The binder, an antibody Fv, covers a stretch of strands and loops on a Streptomyces GreA/GreB family elongation factor. This surface mixes hydrophobic side chains with an arginine and several loop aspartates. Every structure and binding effect described here comes from computation, not from experiment.

Target: MVGVGSTVTVRFDDGAERIVSIGEVTQGYDASLVTADSPLGKALMGCRPGDAVRYRTPDGEAGAVVVSLGGGPPAQG

Starting design: VH: EVKLVESGGGLGQPGGSLRLSCATSGFSFSYYEMNWARQPPGKALEWLGFIDMAVFDYTTEYSASVKGRFTISRDNSQGILYLQMNTLRAEDSATYYCARFSSTIPDYWGQGTSVTVSS VL: DVLMTQTPLSLPVSLGDQASISCRFSQSVQSVKLKLFLEWYLQKSGQSPKLLIYKASNRASGVPDRFSGSGSGTDFTLKISRVEAEDLGVYYCFQGLKVPFTFGGGTKLEIK

Here is the predicted structure of the unmutated complex.
């Protein structure tokens, strides 16, 4: 279940996968970081693998799917 | 077929400016983090910066070597990535690559465009 | 900034040799996550770079199984079990976790 400190593989609407970490900003800025209070962070909290989420972006609302917790292989294109 | 094609390279003057373009096709451009890298002749690759996708508010980050001088931007409607190069220096002479890599598989790179800054 | 050291800078081999390339990071990059963002690229003469290994040990599509990646913490290794002519070029490790992202200095794999 996704919580603060989780590393999550997320698949976006176009099929691209990305590894994100839910948590705080650290020294040296971690590019995987998604803060828990961000739109994507809020949407992911409490999710399990297979859950679909929606979140706001500057371009409007978009969707994603939780693929796995921890690191997983990226989707084939 | 995914394609990335850089253009806009050429001869620059110290203190001057150049703008590079990267025309993309064959993928949903707005859903990807896009990167610039460069390679001086006979030297190692150097990551320059990225511009992220919508979910990350199109955030940009830069290497220390170009931060404050170069700006990355994107036109999602046309699928074009840009590198605005200001305050050019001789050490900016290199082949410049746009790329969709890091956090995405497979990776795609353009063929590169050459920039020469006269000393 | 991230400090990383790729060794060796030049690796002369005979065809059929095993090759080993090292990528080591300063403690300032240390993270349990670094392995997930550690990649190896090959750049053949006159070409753009191409991904070989992602997440430290996963081969990209089409990469022969003679390539293997390993490591954890701050120390990572790429091995080629039997070098073939198509493997010649410059190898780069790359970390995509901590901004600024960094390539290693490169290892030129070349014939003795």
């Amino acid at each position: 279940m996704v919580g603060v400190g989780s590393t999550v593989t997320v698949r976006f609407d176009d099929g691209a996968e990305r590894i994100v970490s839910i948590g705080e900003v650290t020294q040296g800025y971690d590019a995987s970081l998604v803060t828990a209070d961000s739109p994507l962070g809020k949407a992911l909290m409490g999710c399990r693998p297979g859950d679909a989420v929606r979140y706001r972006t500057p371009d409007g609302e978009a969707g994603a799917v939780v693929v796995s917790l921890g690191g997983g292989p990226p989707a084939q294109g | 077929e995914v394609k990335l094609v850089e253009s806009g390279g050429g001869l620059g003057q110290p203190g001057g400016s150049l703008r590079l373009s990267c025309a993309t096709s064959g993928f949903s451009f707005s859903y990807y983090e896009m990167n610039w890298a460069r390679q001086p002749p006979g030297k190692a690759l150097e990551w320059l910066g990225f511009i992220d996708m919508a979910v990350f508010d199109y955030t940009t980050e830069y290497s220390a070597s170009v931060k404050g001088r170069f700006t990355i931007s994107r036109d999602n409607s046309q699928g074009i990535l840009y590198l605005q190069m200001n305050t050019l220096r001789a050490e900016d002479s290199a082949t410049y690559y746009c790329a969709r890599f890091s956090s995405t598989i497979p990776d795609y790179w353009g063929q590169g465009t050459s920039v020469t800054v006269s000393s | 900034d991230v400090l990383m050291t790729q060794t060796p800078l030049s690796l002369p081999v005979s065809l059929g040799d095993q090759a080993s390339i090292s990528c080591r990071f300063s403690q300032s990059v240390q993270s349990v996550k670094l392995k997930l963002f550690l990649e190896w690229y090959l750049q053949k003469s006159g070409q753009s770079p191409k991904l070989l290994i992602y997440k430290a040990s996963n081969r990209a599509s089409g990469v022969p199984d003679r390539f293997s990646g390993s490591g954890s913490g701050t120390d990572f290794t790429l091995k080629i079990s039997r070098v073939e002519a198509e493997d010649l070029g410059v190898y780069y490790c790359f970390q995509g976790l901590k901004v600024p992202f960094t390539f290693g200095g490169g290892t030129k794999l070349e014939i003795k």

Numbering runs sequentially along each chain, not by an antibody scheme. Each variant is built on the running best, initially the starting design, and compared with it.

What do heavy-chain D52L and M53Y do together with light-chain K98H? D52 forms a salt bridge with target R18, M53 rests on target F12, and K98 grazes target Y29.

Prediction: They greatly impair binding. Y53 hydrogen-bonds to R18, but the salt bridge is gone, H98 makes no lasting contact, and the binder moves, pulling the light chain off target I19. Losing a charged partner for R18 may contribute.

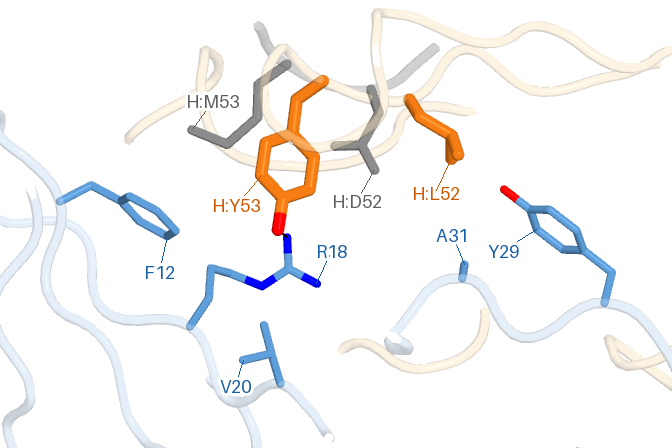
Heavy-chain D52L and M53Y near target F12, R18 and Y29, with old side chains gray, new ones orange and target residues blue. Throughout, dashed lines are the polar contacts of just the one model drawn; some don't hold up in repeat predictions, and the text doesn't count them.

How does heavy-chain Y58G fare with light-chain F37R? Y58 hydrogen-bonds to target D59, while F37 lies against target I19 and S32.

Prediction: Binding is much impaired. G58 loses contact, R37 hydrogen-bonds to target S21, and the binder repositions. One polar bond probably cannot replace the packing of two rings.

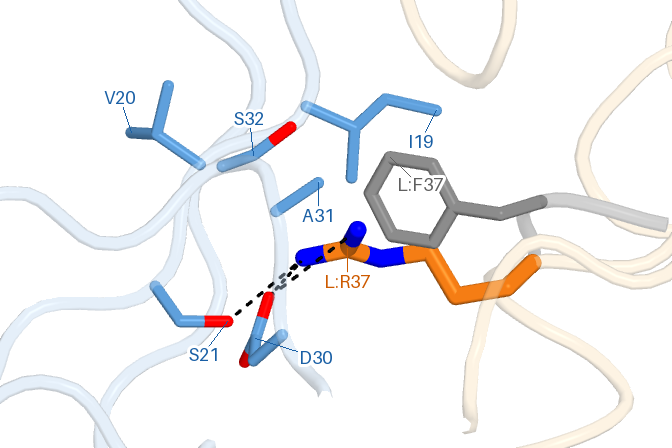
Light-chain F37R near target I19, S21 and S32.

What follows from heavy-chain Y31L and F56L plus light-chain F37S? Y31 meets target D13 and D14, F56 meets target R18 and V34, and F37 covers target I19 and S32.

Prediction: Binding is severely impaired. The complex cannot be modelled reliably, so the new contacts are unknown. Removing three aromatic side chains at once may leave too little support.

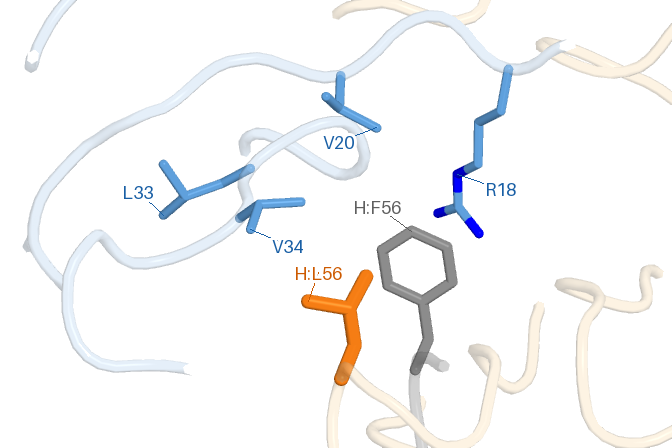
Heavy-chain F56L near target R18, V20 and V34.

What about heavy-chain V55A and D57N? V55 sits against target F12, L40 and Y55, and D57 brushes target P58.

Prediction: Binding improves, and this variant becomes the running best. A55 keeps F12 and Y55, N57 still brushes P58, and heavy-chain Y58 now leans on P58. A smaller side chain may let the loop settle, or removing a negative charge near target D59 may help; the effects are not separated.

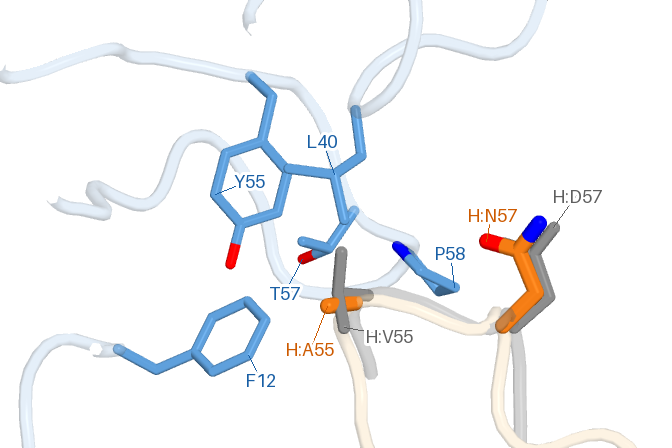
Heavy-chain V55A and D57N near target F12, Y55 and P58.

How do heavy-chain Y32Q and D52N combine with light-chain V99S? Y32 touches target A16, D52 pairs with target R18, and V99 makes a backbone hydrogen bond with target Y29.

Prediction: The combination impairs binding. Q32 hydrogen-bonds to target D14, N52 bonds to R18 and Y29, and S99 keeps the backbone link. These neutral bonds may be poor compensation for a salt bridge and a ring.

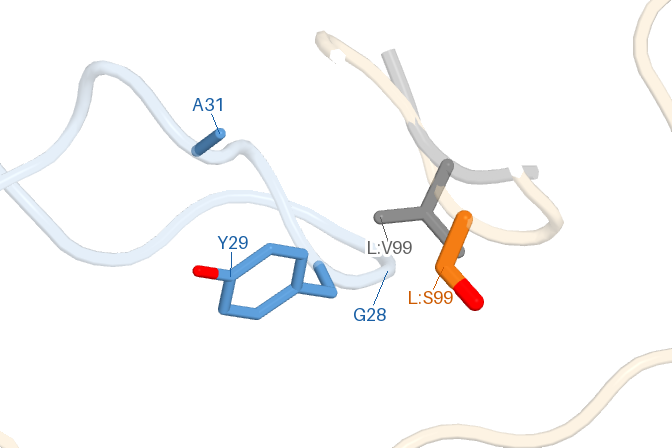
Light-chain V99S near target G28, Y29 and A31.

What happens with heavy-chain S30W and F56A and light-chain K55G? S30 has no regular partner, F56 covers target R18, V20 and V34, and K55 touches target I19.

Prediction: Binding is heavily impaired. W30 reaches target T57 and D59, but A56 and G55 lose contact and the binder sits differently. Stripping side chains from the hydrophobic strand surface is a likely cause.

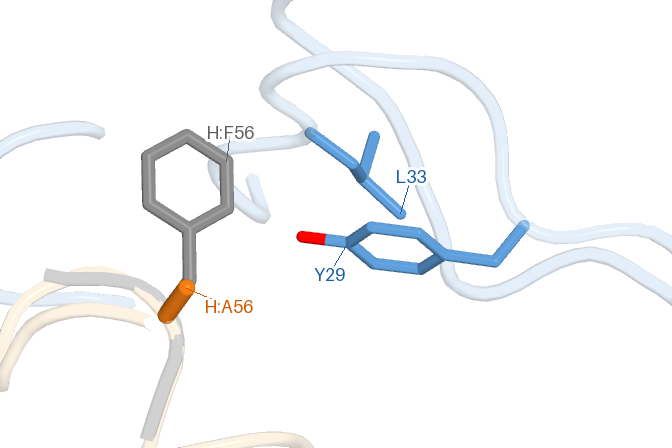
Heavy-chain F56A near target Y29 and L33, with the earlier binder overlaid on the variant's pose.

What is the effect of heavy-chain Y31L and Y32M? Y31 lies along target D13 and D14, and Y32 against target A16.

Prediction: They impair binding. Leucine and methionine touch the same residues, so the contacts do not explain the loss. Flat rings with hydroxyls may suit this acidic loop better.

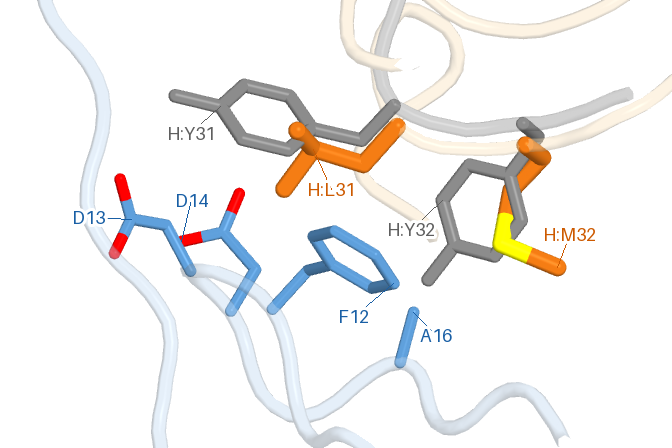
Heavy-chain Y31L and Y32M near target D13, D14 and A16.

Where do heavy-chain E33Q and S103V lead, alongside light-chain K98Y? E33 forms a salt bridge with target R18, S103 grazes R18, and K98 grazes target Y29.

Prediction: They improve binding, and all three enter the running best. Q33 only skims R18, but V103 meets target I19, Y98 lies against target Y29 and D30, and heavy-chain F50 gains target A31. Added packing may outweigh the lost salt bridge, especially as heavy-chain D52 still pairs with R18.

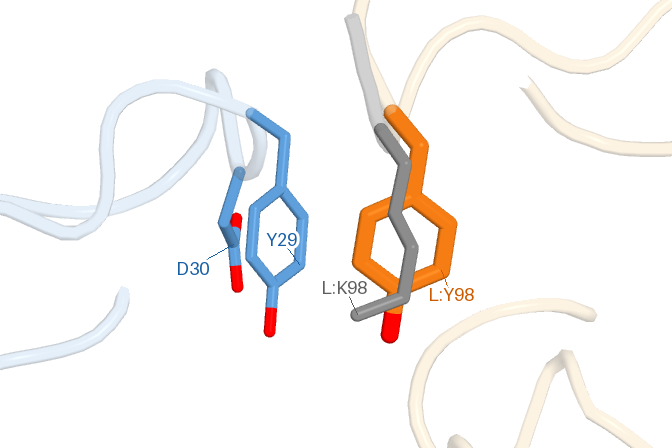
Light-chain K98Y near target Y29 and D30.

How do heavy-chain Y31D and S102I behave with light-chain F37L? Y31 now spans target F12, D13 and D14, S102 skims target E17, and F37 covers target I19 and S32.

Prediction: Binding is impaired. D31 retains only D14, L37 only I19, and I102 adds little. Both former ring positions cover less surface, and D31 may be repelled by the target's aspartates.

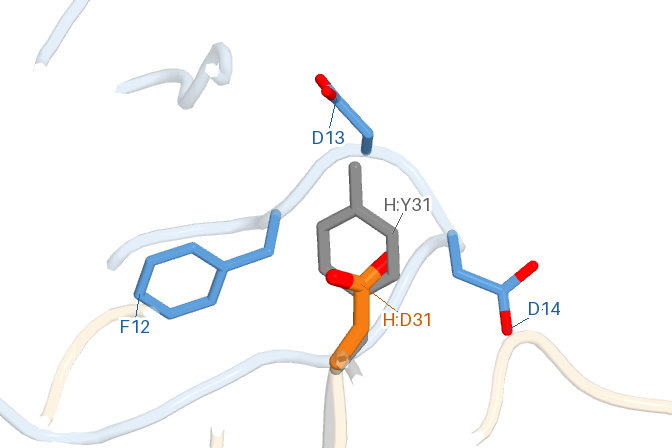
Heavy-chain Y31D near target F12, D13 and D14.

What comes of heavy-chain S102F with light-chain F101Y? S102 lightly touches target E17, and F101 rests on target A31.

Prediction: Binding is about the same, so the running best stays. F102 only grazes target R18, while Y101 keeps A31, suggesting room for the added hydroxyl.

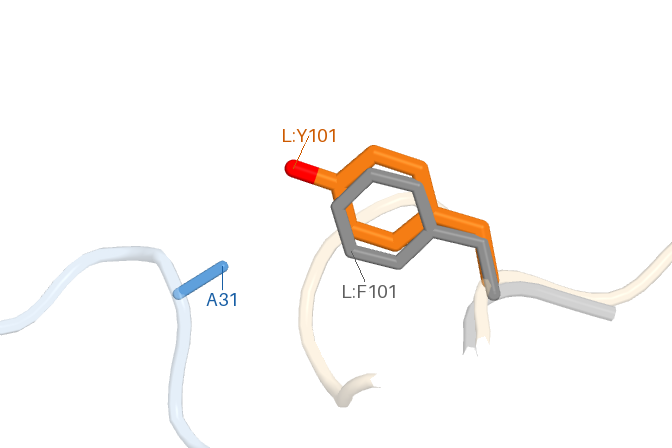
Light-chain F101Y beside target A31.

And heavy-chain S102F with light-chain Q30L? S102 skims target E17, and Q30 does not engage the target.

Prediction: Binding is essentially unchanged, and neither is kept. F102 merely brushes E17 and L30 finds no partner. Hydrophobic bulk seems to offer little where it scarcely reaches the target.

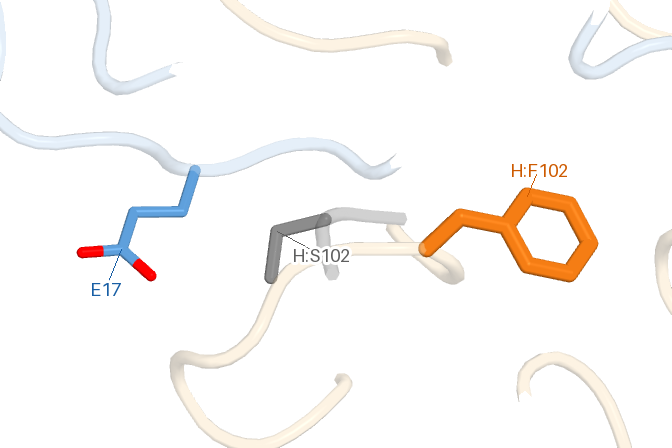
Heavy-chain S102F beside target E17.

What do heavy-chain Y32I and V103I do with light-chain F101P? Y32 hydrogen-bonds to target D14 and touches target A16, V103 meets target I19, and F101 meets target A31.

Prediction: They sharply impair binding. I32 hardly reaches its partners, I103 contacts target R18 instead of I19, and P101 loses A31. Isoleucine cannot supply tyrosine's hydrogen bond, and proline may also distort its loop.

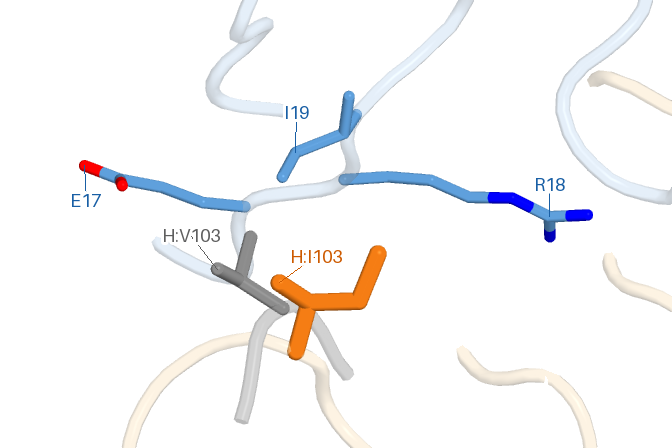
Heavy-chain V103I near target E17, R18 and I19.

How do light-chain V32W and F101D fare? V32 has no stable contact, and F101 touches target A31.

Prediction: Binding is impaired. W32 reaches target T7, G71, G72 and P73, but D101 loses A31 and other packing falls away, including heavy-chain F50 on A31. New contact at the rim apparently fails to offset a charge placed in this nonpolar spot.

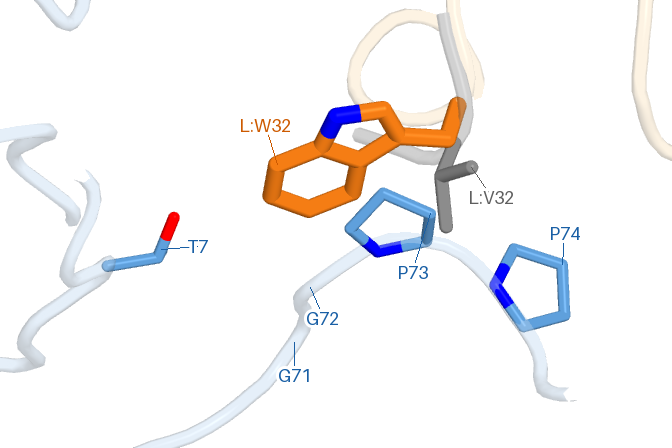
Light-chain V32W near target T7, G71, G72 and P73.

What about heavy-chain A54L and F56H with light-chain Y98M? A54 skims target T57, P58 and D59, F56 covers target R18, V20 and V34, and Y98 meets target Y29 and D30.

Prediction: Binding is greatly impaired. L54 presses on T57 and P58, but H56 trades its packing for a hydrogen bond to the target L33 backbone, and M98 only grazes Y29. Histidine is probably too small and polar for this patch.

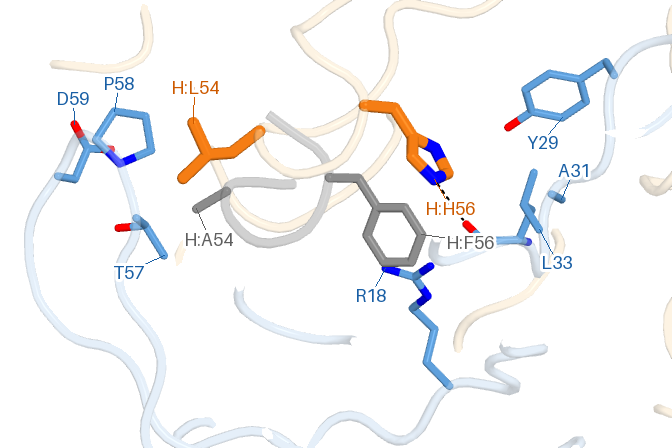
Heavy-chain F56H and A54L near target R18, L33, T57 and P58.

What results from heavy-chain S28R with light-chain L36I and F101I? S28 hydrogen-bonds to target D14, L36 touches target I19, and F101 touches target A31.

Prediction: The set impairs binding. R28 stays against D14 without the hydrogen bond, I36 keeps I19, and I101 loses A31. Since isoleucine is also nonpolar, a ring's shape and reach may matter at light-chain 101.

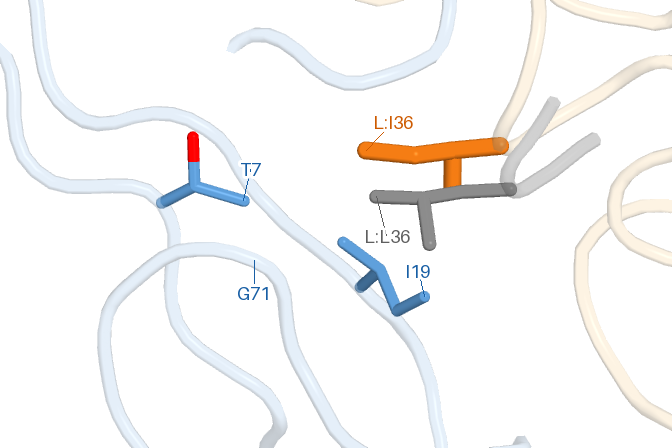
Light-chain L36I near target T7, I19 and G71.

How does heavy-chain S28R perform with heavy-chain F56W and light-chain Y98F? S28 bonds to target D14, F56 covers target R18, V20 and V34, and Y98 meets target Y29 and D30.

Prediction: Binding changes little, and the running best stands. W56 extends to target F12 and L40, but heavy-chain A55 loses F12, F98 keeps only D30, and R28 again lacks the hydrogen bond. Gains and losses may cancel.

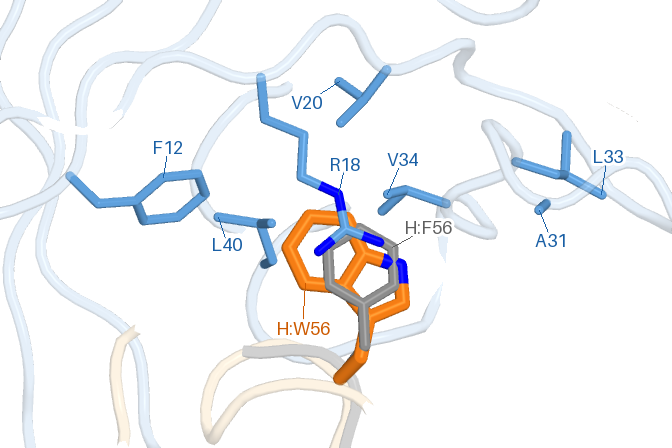
Heavy-chain F56W near target F12, R18, V20, V34 and L40.

What do heavy-chain V103A and light-chain V32S do? V103 rests on target I19, and V32 has no lasting partner.

Prediction: Binding stays roughly level, and the variant is not adopted. A103 only brushes I19, and S32 remains unengaged. The valine's contact therefore seems dispensable, and may not explain the earlier gain.

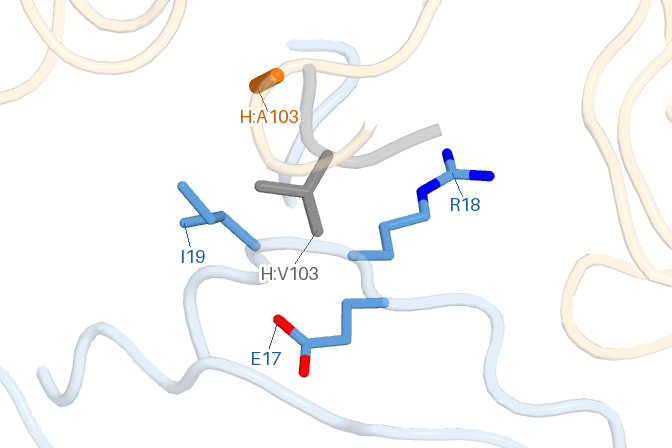
Heavy-chain V103A near target E17, R18 and I19.

The overall best carries heavy-chain E33Q, V55A, D57N and S103V and light-chain K98Y. It is predicted to bind far better than the starting design, with a confidently modelled interface.

Final design: VH: EVKLVESGGGLGQPGGSLRLSCATSGFSFSYYQMNWARQPPGKALEWLGFIDMAAFNYTTEYSASVKGRFTISRDNSQGILYLQMNTLRAEDSATYYCARFSVTIPDYWGQGTSVTVSS VL: DVLMTQTPLSLPVSLGDQASISCRFSQSVQSVKLKLFLEWYLQKSGQSPKLLIYKASNRASGVPDRFSGSGSGTDFTLKISRVEAEDLGVYYCFQGLYVPFTFGGGTKLEIK

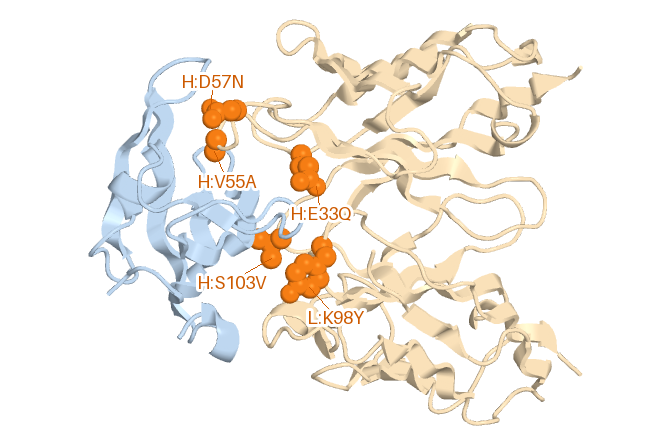
The final complex, with the target pale blue, the binder pale orange and side chains that differ from the start as orange spheres.

Because substitutions came in groups, advice on single positions is inference. The predictions favor aromatic cover: phenylalanine or tryptophan at heavy-chain 56 over target R18, V20 and V34, tyrosines at heavy-chain 31 and 32 beside target D14, and heavy-chain Y58 against target P58 and D59. They likewise favor light-chain F37 on target I19, and phenylalanine or tyrosine at light-chain 98 and 101, by target D30 and A31.

The favored design also keeps heavy-chain D52 paired with target R18, with small A55 and neutral N57 in the same loop. Light-chain L97 and V99 hold the target's Y29–A31 loop through backbone bonds, and light-chain K33 pairs with target D30, though K33 and L97 were never varied. Heavy-chain 102 and 103 appear more forgiving. The predictions argue against shrinking the interface rings, neutralizing heavy-chain D52, placing aspartate at heavy-chain 31 or light-chain 101, and trading central packing for contacts at the rim.